# Substitutions in a minibinder against a Flavobacterium DUF4625 protein

The target was a DUF4625 domain-containing protein from Flavobacterium, or possibly one domain of it.

Target sequence: MKKIVLFLAVAVFAGCSSSDDAAKVELYLTSDGAQRPFFAETTQDVNADGENAILVYADRTGEQLNFDVVVGATGDNVVEHVEFIPNVSEGTVYQINDVFYSNVSVNSDTRLKGVFSGNLSDGTVEKYIECTFDVKKNASN

Starting binder sequence: MARVYALVYYEFRKRFKDALYYRLAKLEYDEENGRVFAVIEYKTKNGEYRVFTLYRLENGKLSVEKEEVVQ

Here is the predicted structure of the unmutated complex.
């Protein structure tokens, strides 16, 4: 049964610094064959479709990635409104245009964890991306 | 505090649902006065457009102060 796993999970929390987990890189994006870390922030707000969602804003020098997940949503195909801006000075936005995979495994009061992958498009060029995320939720407004 | 680029994209998408593709051509953030100026070029089935929007940023939220769409 699961008793040993539960005990080990409790021991890990008790023996590990939560600040080490907080300092861990929370989001990785792969595009053009290059995996790289992004700094992610979240807020809870109304998304572009009027839904109450966790909005994720992720960036690194010169690049930005945005997406949202409805509060509490888990499972397949629940990551929405994915936008990738590979050059913020140029400003071209790649967005979902076709078949796109996502899965959210955790969507609790404090944590949003999942993956997504697929092709994004600017209308002419497609870019294949993969993302893994395990981010802390920020307080809304 | 706010992720100004992301806020501009979300506010644009809420108001321009017919845009198939778009690009942020310019973004100026006047943090002292809480204003954001954005120029977005976008395509619809009817053609290509440019929108000039002056936003007021208060409490992490954007509101449109002025806006002009040109084709």
């Amino acid at each position: 049964m699961k008793k040993i796993v539960l005990f080990l999970a409790v021991a890990v929390f008790a023996g590990c610094s939560s600040s080490d987990d907080a300092a861990k890189v929370e989001l990785y994006l792969t595009s053009d064959g290059a995996q790289r870390p992004f700094f992610a922030e979240t807020t809870q707000d109304v998304n572009a479709d009027g839904e109450n969602a966790i909005l994720v804003y992720a960036d690194r020098t010169g690049e930005q990635l945005n997406f949202d997940v409805v509060v509490g949503a888990t499972g397949d195909n629940v990551v929405e409104h994915v936008e990738f801006i590979p050059n913020v000075s140029e400003g071209t936005v790649y967005q979902i245009n076709d078949v796109f995979y996502s899965n959210v495994s955790v969507n609790s009061d404090t944590r949003l964890k999942g993956v997504f992958s697929g092709n994004l498009s600017d209308g002419t060029v497609e870019k294949y991306i993969e993302c893994t995320f395990d981010v802390k939720k920020n307080a809304s407004n | 505090m706010a992720r100004v680029y992301a806020l501009v994209y979300y506010e644009f998408r809420k108001r321009f649902k017919d845009a198939l593709y778009y690009r942020l051509a310019k973004l100026e953030y006047d943090e002292e006065n809480g204003r954001v100026f954005a120029v977005i070029e976008y395509k619809t089935k009817n053609g290509e457009y440019r929108v000039f929007t002056l936003y007021r940023l208060e409490n992490g939220k954007l509101s449109v102060e002025k806006e002009e769409v040109v084709q």

All structures and outcomes described here are predictions from a structural model and have not been verified by measurement.

## L7→V + R23→Y

The L7→V + R23→Y mutant was predicted to perform far worse than the running best, initially the starting design. Binder L7, in the first helix, had only grazed target Y57. R23, in the first strand, had hydrogen-bonded to the backbone of target E90 and rested against G91 and T92. The mutant could not be placed reliably, so its contacts were unknown, and it was discarded.

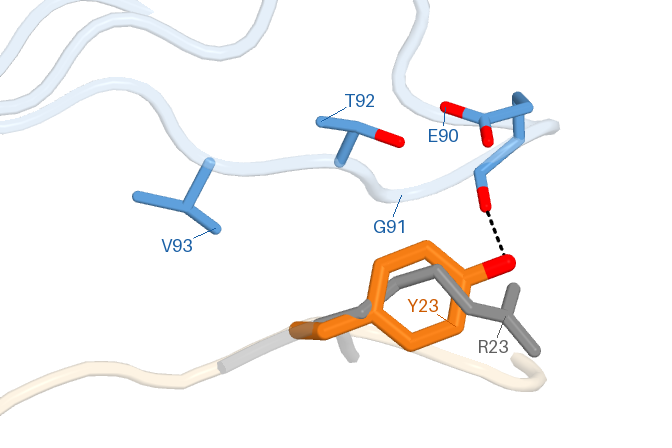
R23→Y beside target E90, G91 and T92, with the old side chain gray, the new one orange and target residues blue. Each close-up shows one of several predicted models, with close polar atoms joined by dashes; only those that persist from model to model count as bonds in the text.

## R13→Y + L24→M

For this binder, R13→Y + L24→M was predicted to hinder binding severely. Helix residue R13 had formed a salt bridge with target E83, which uncharged tyrosine cannot reproduce. L24 had bonded to target G91 backbone to backbone, which methionine could in principle still do. The charge loss was therefore the likelier cause, though no dependable pose emerged. Neither substitution was kept.

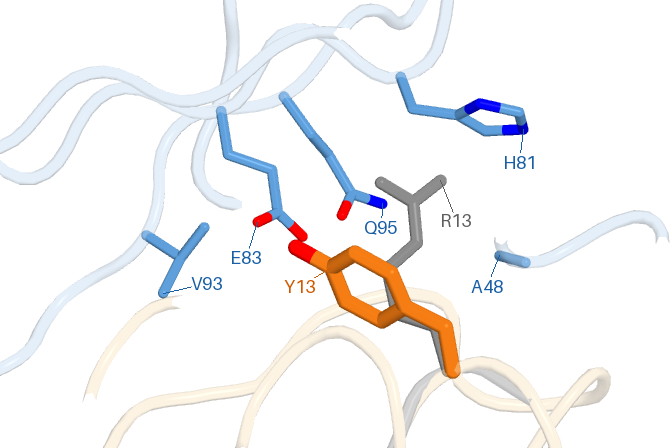
R13→Y near target H81, E83 and Q95, with the mutant laid onto the earlier design's pose.

## R3→D + R23→N

With R3→D + R23→N, predicted binding suffered greatly. Binder R3 had lain against target Y57, and R23 along the target's E90–T92 loop. Both long, positive side chains became short ones, plausibly a poor match for surfaces bearing acidic residues. The pose was too uncertain to confirm this, and the mutant was dropped.

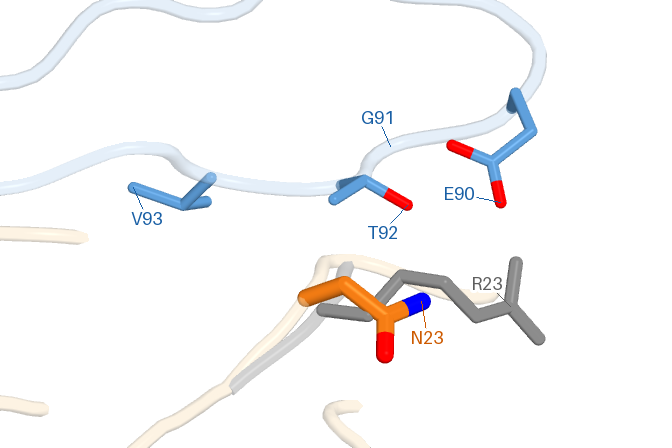
R23→N beside target E90, G91 and T92, with the mutant laid onto the earlier design's pose.

## K14→I + L24→F

The K14→I + L24→F mutant was predicted to perform on par with the running best. Binder position 14 made only marginal contact either way. F24 kept the backbone bond to target G91 and reached I85 and V93, while binder Y9 left those residues for E83, and Y5 bonded to the target V88 backbone. Hydrophobic contact seemed to have been exchanged rather than added, and the starting design was retained.

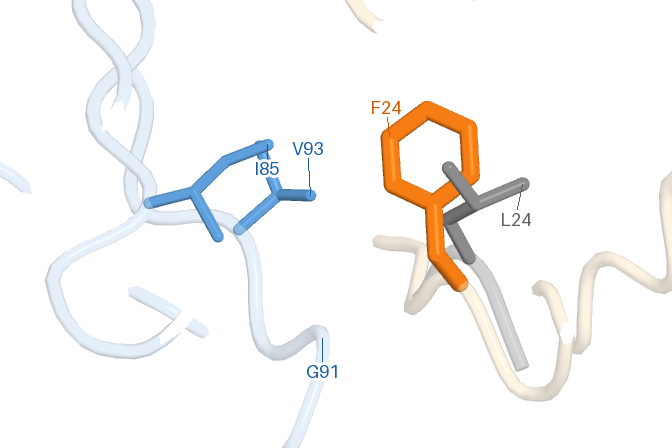
L24→F beside target I85, G91 and V93.

## R3→K + Y5→L

For this binder, R3→K + Y5→L was predicted to help binding substantially. K3 preserved the positive charge and the contact with target Y57, and also reached T43. Whereas Y5 had only brushed target Q64, L5 settled against Q64 and V88. Binder Y9 gained contact with target E83 and a hydrogen bond to the G91 backbone, and Y22 closed against Q95. The helix may have seated better, though neither substitution could be credited alone. This mutant became the running best.

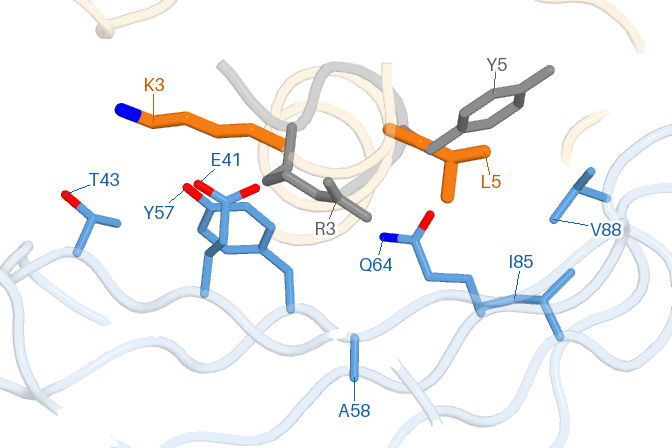
R3→K and Y5→L among target T43, Y57, Q64 and V88.

## A2→L + L5→Y + R13→S

With A2→L + L5→Y + R13→S, predicted binding suffered heavily, and no reliable pose was found. Binder A2 had sat against target D59 with its backbone bonded to Q64, perhaps leaving little room for leucine. L5→Y reversed a recently adopted substitution. Serine at 13 could not form the salt bridge with target E83 and was probably too short to reach H81. All were rejected.

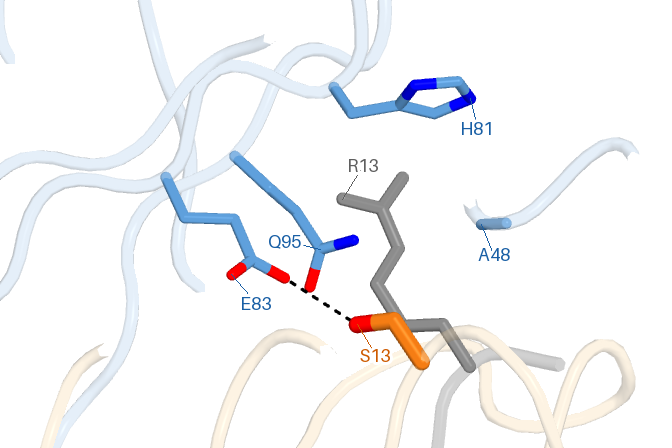
R13→S near target A48, H81 and E83.

## K14→I + L24→N

The K14→I + L24→N mutant was predicted to perform far worse than the running best and was not kept. Binder K14 had by now acquired a hydrogen bond to the target V46 backbone, which I14 lost while still touching A48. N24 kept the backbone bond to target G91 but put a polar group near hydrophobic I85 and V93. Either change could have outweighed a new salt bridge between binder K3 and target E41.

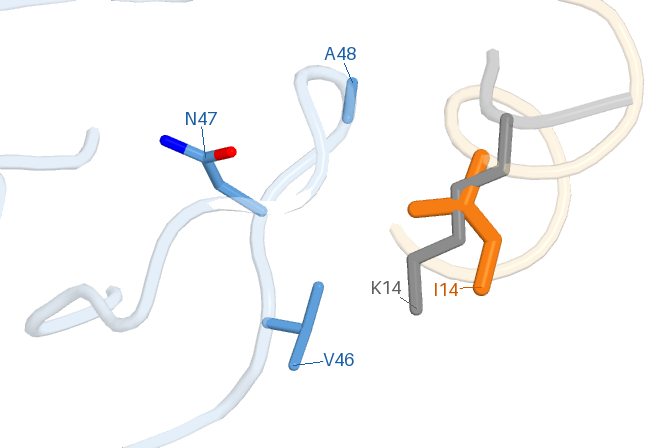
K14→I beside target V46, N47 and A48.

## A6→E + Y21→I + Y22→R

For this binder, A6→E + Y21→I + Y22→R was predicted to hinder binding strongly. A6 had fitted against target Y57, where a larger, charged glutamate might be hard to accommodate. Y21 had hydrogen-bonded to target N97 and covered D122 and G123, while Y22 had bonded to E83 and Q95 and lain over V93. Without a trustworthy pose, the damage could not be apportioned. The running best stood.

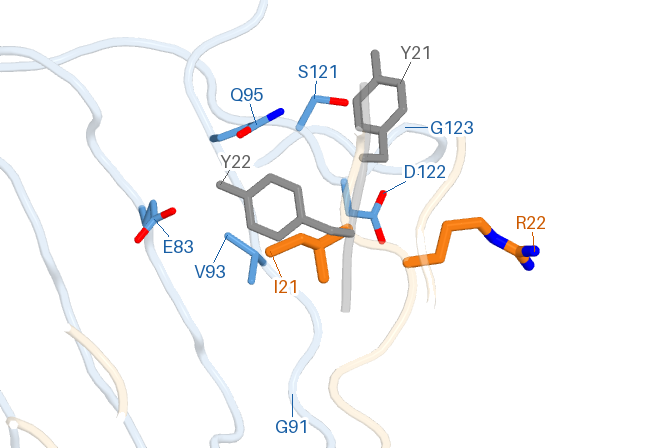
Y22→R and Y21→I near target E83, V93, Q95 and D122, with the mutant laid onto the earlier design's pose.

## K17→L + Y21→V

With K17→L + Y21→V, predicted binding suffered sharply, and the pose was again uncertain. Binder loop residue K17 had hydrogen-bonded to the target A48 backbone, which a leucine side chain cannot do. Valine at 21 may have been too short to cover target D122 and G123. The pair was discarded.

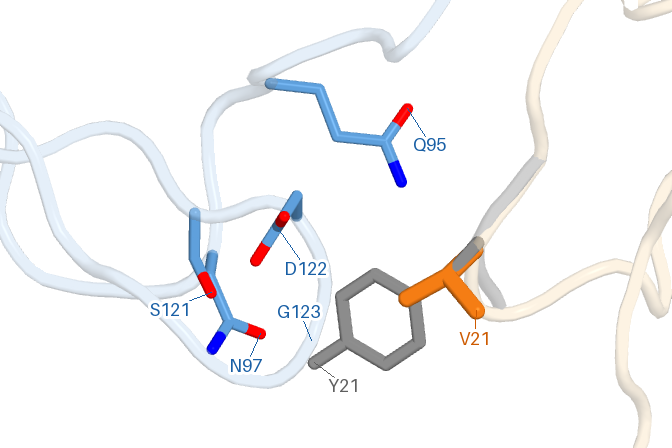
Y21→V near target N97, D122 and G123, with the mutant laid onto the earlier design's pose.

## Y10→L + L20→K

The Y10→L + L20→K mutant was predicted to perform better than the running best and replaced it. Binder Y10 had contacted target N47 and L55, whereas L10 contacted N47 and A48, which binder K14 no longer touched. In this model, position 20 lost its backbone hydrogen bond to target Q95. The contacts did not clearly explain the gain, although a compact leucine or an added positive charge may have suited this acidic target.

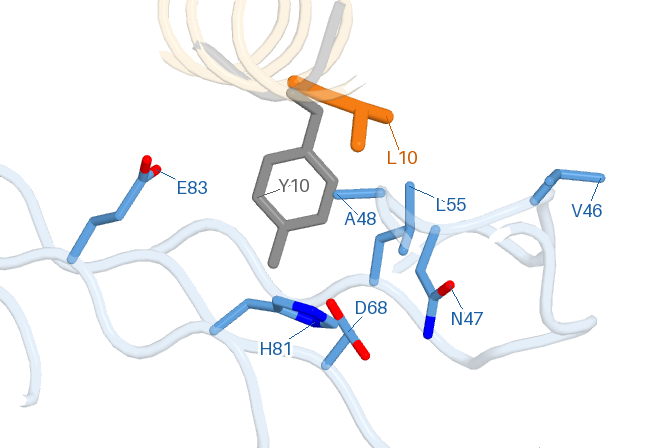
Y10→L among target N47, A48 and L55.

## Y9→L + R23→K + L24→V

For this binder, Y9→L + R23→K + L24→V was predicted to help binding. L9 stayed against target E83 and V93 but gave up I85 and the hydrogen bond to G91. K23 kept a salt bridge with target E90 and lay along E90–T92, losing the bond to the E90 backbone. V24 retained the backbone bond to target G91. A better fit, or valine's preference for strands, may have offset the lost bonds. All three substitutions were carried forward.

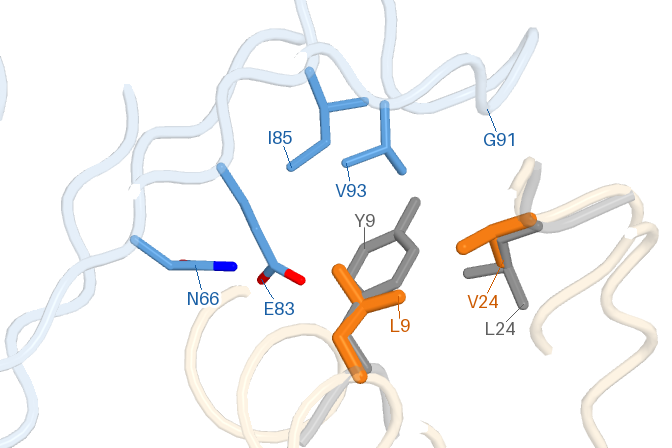
Y9→L and L24→V near target E83, I85, G91 and V93.

## Y21→E + V24→L

With Y21→E + V24→L, predicted binding was essentially unaffected. Binder E21 lost the hydrogen bond to target N97 but still covered D122 and G123, suggesting that the bond was dispensable. L24 kept the backbone bond to target G91. Binder Y22 gained contact with target E83, while L9 lost V93. The running best was retained.

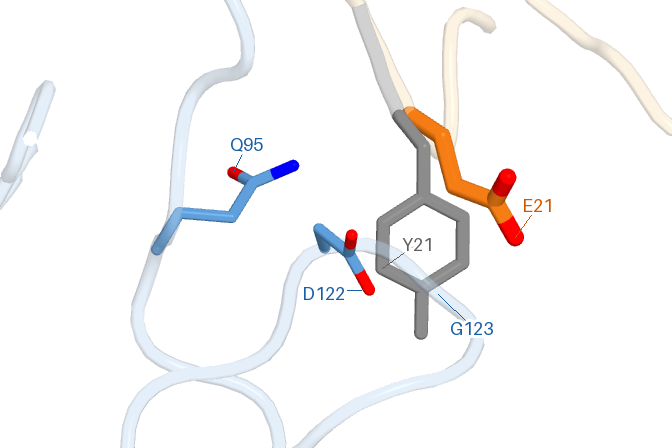
Y21→E beside target Q95, D122 and G123, with the old binder laid onto the new pose.

## L5→S + L10→R

The L5→S + L10→R mutant was predicted to perform far worse than the running best and was rejected. Binder S5 replaced packing against target Q64 with a hydrogen bond. R10 formed a salt bridge with target D45 and touched N47 and L55, while binder K14 lost its bond to the V46 backbone. The new polar interactions may not have repaid the cost of shedding water and losing the leucines' nonpolar surface.

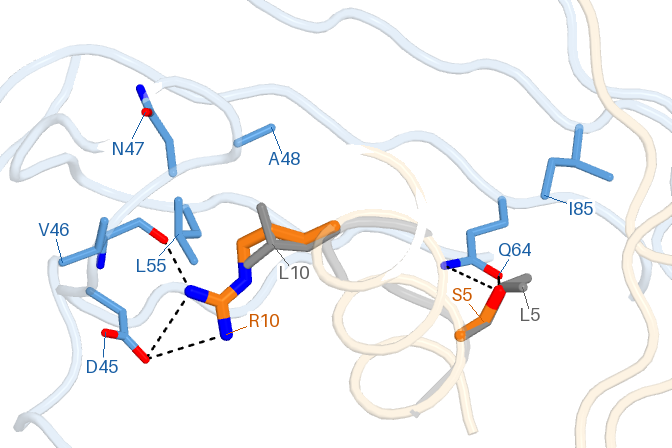
L10→R and L5→S near target D45, N47, L55 and Q64.

## Y21→F + V24→L

For this binder, Y21→F + V24→L was predicted to be binding-neutral and was not adopted. Lacking the hydroxyl, F21 lost the hydrogen bond to target N97 but spread across Q95, N97 and S121–G123. L24 again kept its backbone bond, with the same shifts at binder L9 and Y22. Position 21 thus appeared not to require tyrosine.

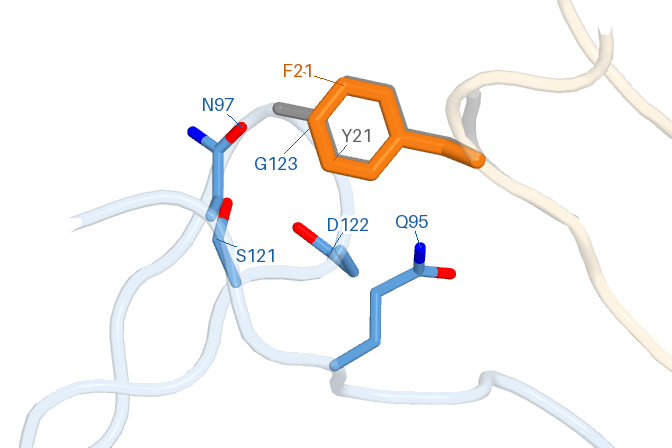
Y21→F against target Q95, N97, S121, D122 and G123.

## V8→T + Y55→F

With V8→T + Y55→F, predicted binding was largely unchanged. Neither binder position, in the first helix and third strand respectively, contacted the target consistently before or after, which probably explained the tolerance. Binder L9 lost contact with target V93 at no evident cost. The running best stayed in place.

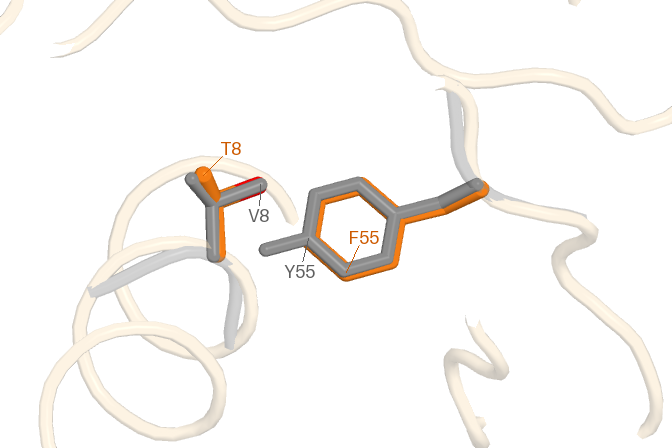
V8→T and Y55→F, with no target residue close enough to be drawn.

## K3→D + R13→I

The K3→D + R13→I mutant was predicted to perform far worse than the running best. Binder D3 left target Y57 and hydrogen-bonded to Q64, but brought its negative charge close to D59, while binder A2 lost its hold on D59 and Q64. I13 touched target A48 in place of the E83 salt bridge. Both repulsion and the lost charge pair plausibly contributed, and the mutant was dropped.

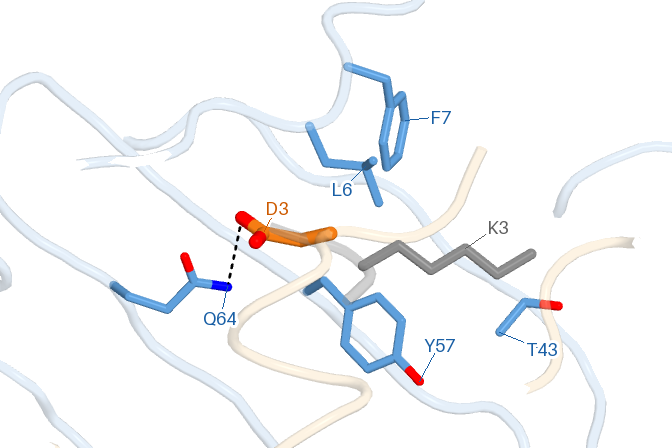
K3→D near target T43, Y57 and Q64.

## L9→A + R13→Y + Y21→N

For this binder, L9→A + R13→Y + Y21→N was predicted to hinder binding. A9 lost target V93 and scarcely reached E83. Y13 traded the E83 salt bridge for contact with target A48, and N21 stayed on D122 and G123 without bonding to N97. Binder K14 and K20 lost hydrogen bonds to target V46 and Q95, respectively. New contacts from binder L5 to target I85 and from Y22 to the V93 backbone apparently did not compensate, and the mutant was not kept.

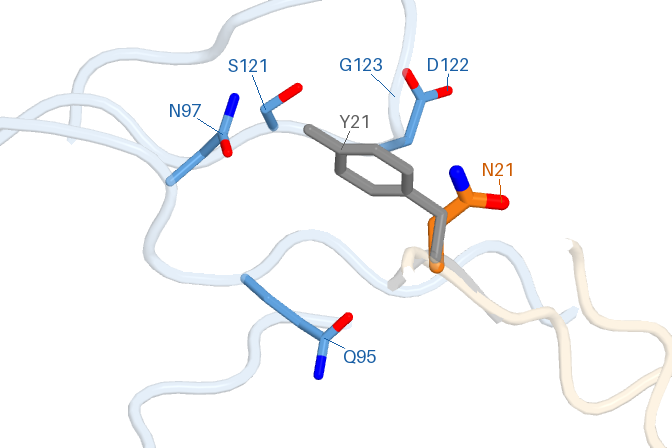
Y21→N near target N97, D122 and G123.

## The best design and what the target favors

The best design carried R3→K + Y5→L + Y9→L + Y10→L + L20→K + R23→K + L24→V. It had a confidently modelled interface and was predicted to bind far better than the starting design.

Final binder sequence: MAKVLALVLLEFRKRFKDAKYYKVAKLEYDEENGRVFAVIEYKTKNGEYRVFTLYRLENGKLSVEKEEVVQ

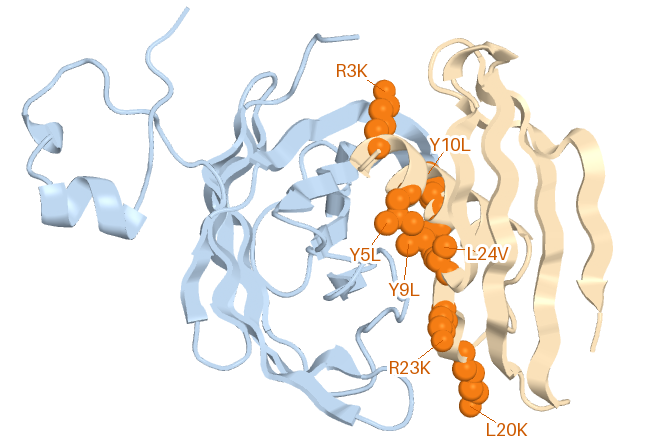
The final complex, with the target pale blue, the binder pale orange and side chains that differ from the start as orange spheres.

Because substitutions were always made together, preferences at single positions remain inferences. On the binder's first helix, the predictions favored alanine at 2 and 6, against target D59 and Y57, and leucine at 5, 9 and 10, against Q64, E83/V93 and N47/A48. They also favored positive side chains: K3 on target Y57, and R13, K23 and K61 paired with target E83, E90 and D45, although position 61 was never varied. Binder K14 and K17 supplied hydrogen bonds to the target backbone at V46 and A48.

On the binder's first strand, the favored arrangement had backbone bonds from positions 20 and 24 to target Q95 and G91, with Y22 spanning E83, V93 and Q95. Position 21 accepted tyrosine, phenylalanine or glutamate over target D122 and G123, and position 24 accepted hydrophobic valine, leucine or phenylalanine.

The predictions argued against replacing R13, as every mutant that did so fared worse. They also disfavored combinations with aspartate at 3, larger residues at 2 or 6, isoleucine or valine at 21, asparagine at 24, or uncharged residues at 17 or 23, and exchanging the leucines at 5 and 10 for polar residues, even where new bonds formed.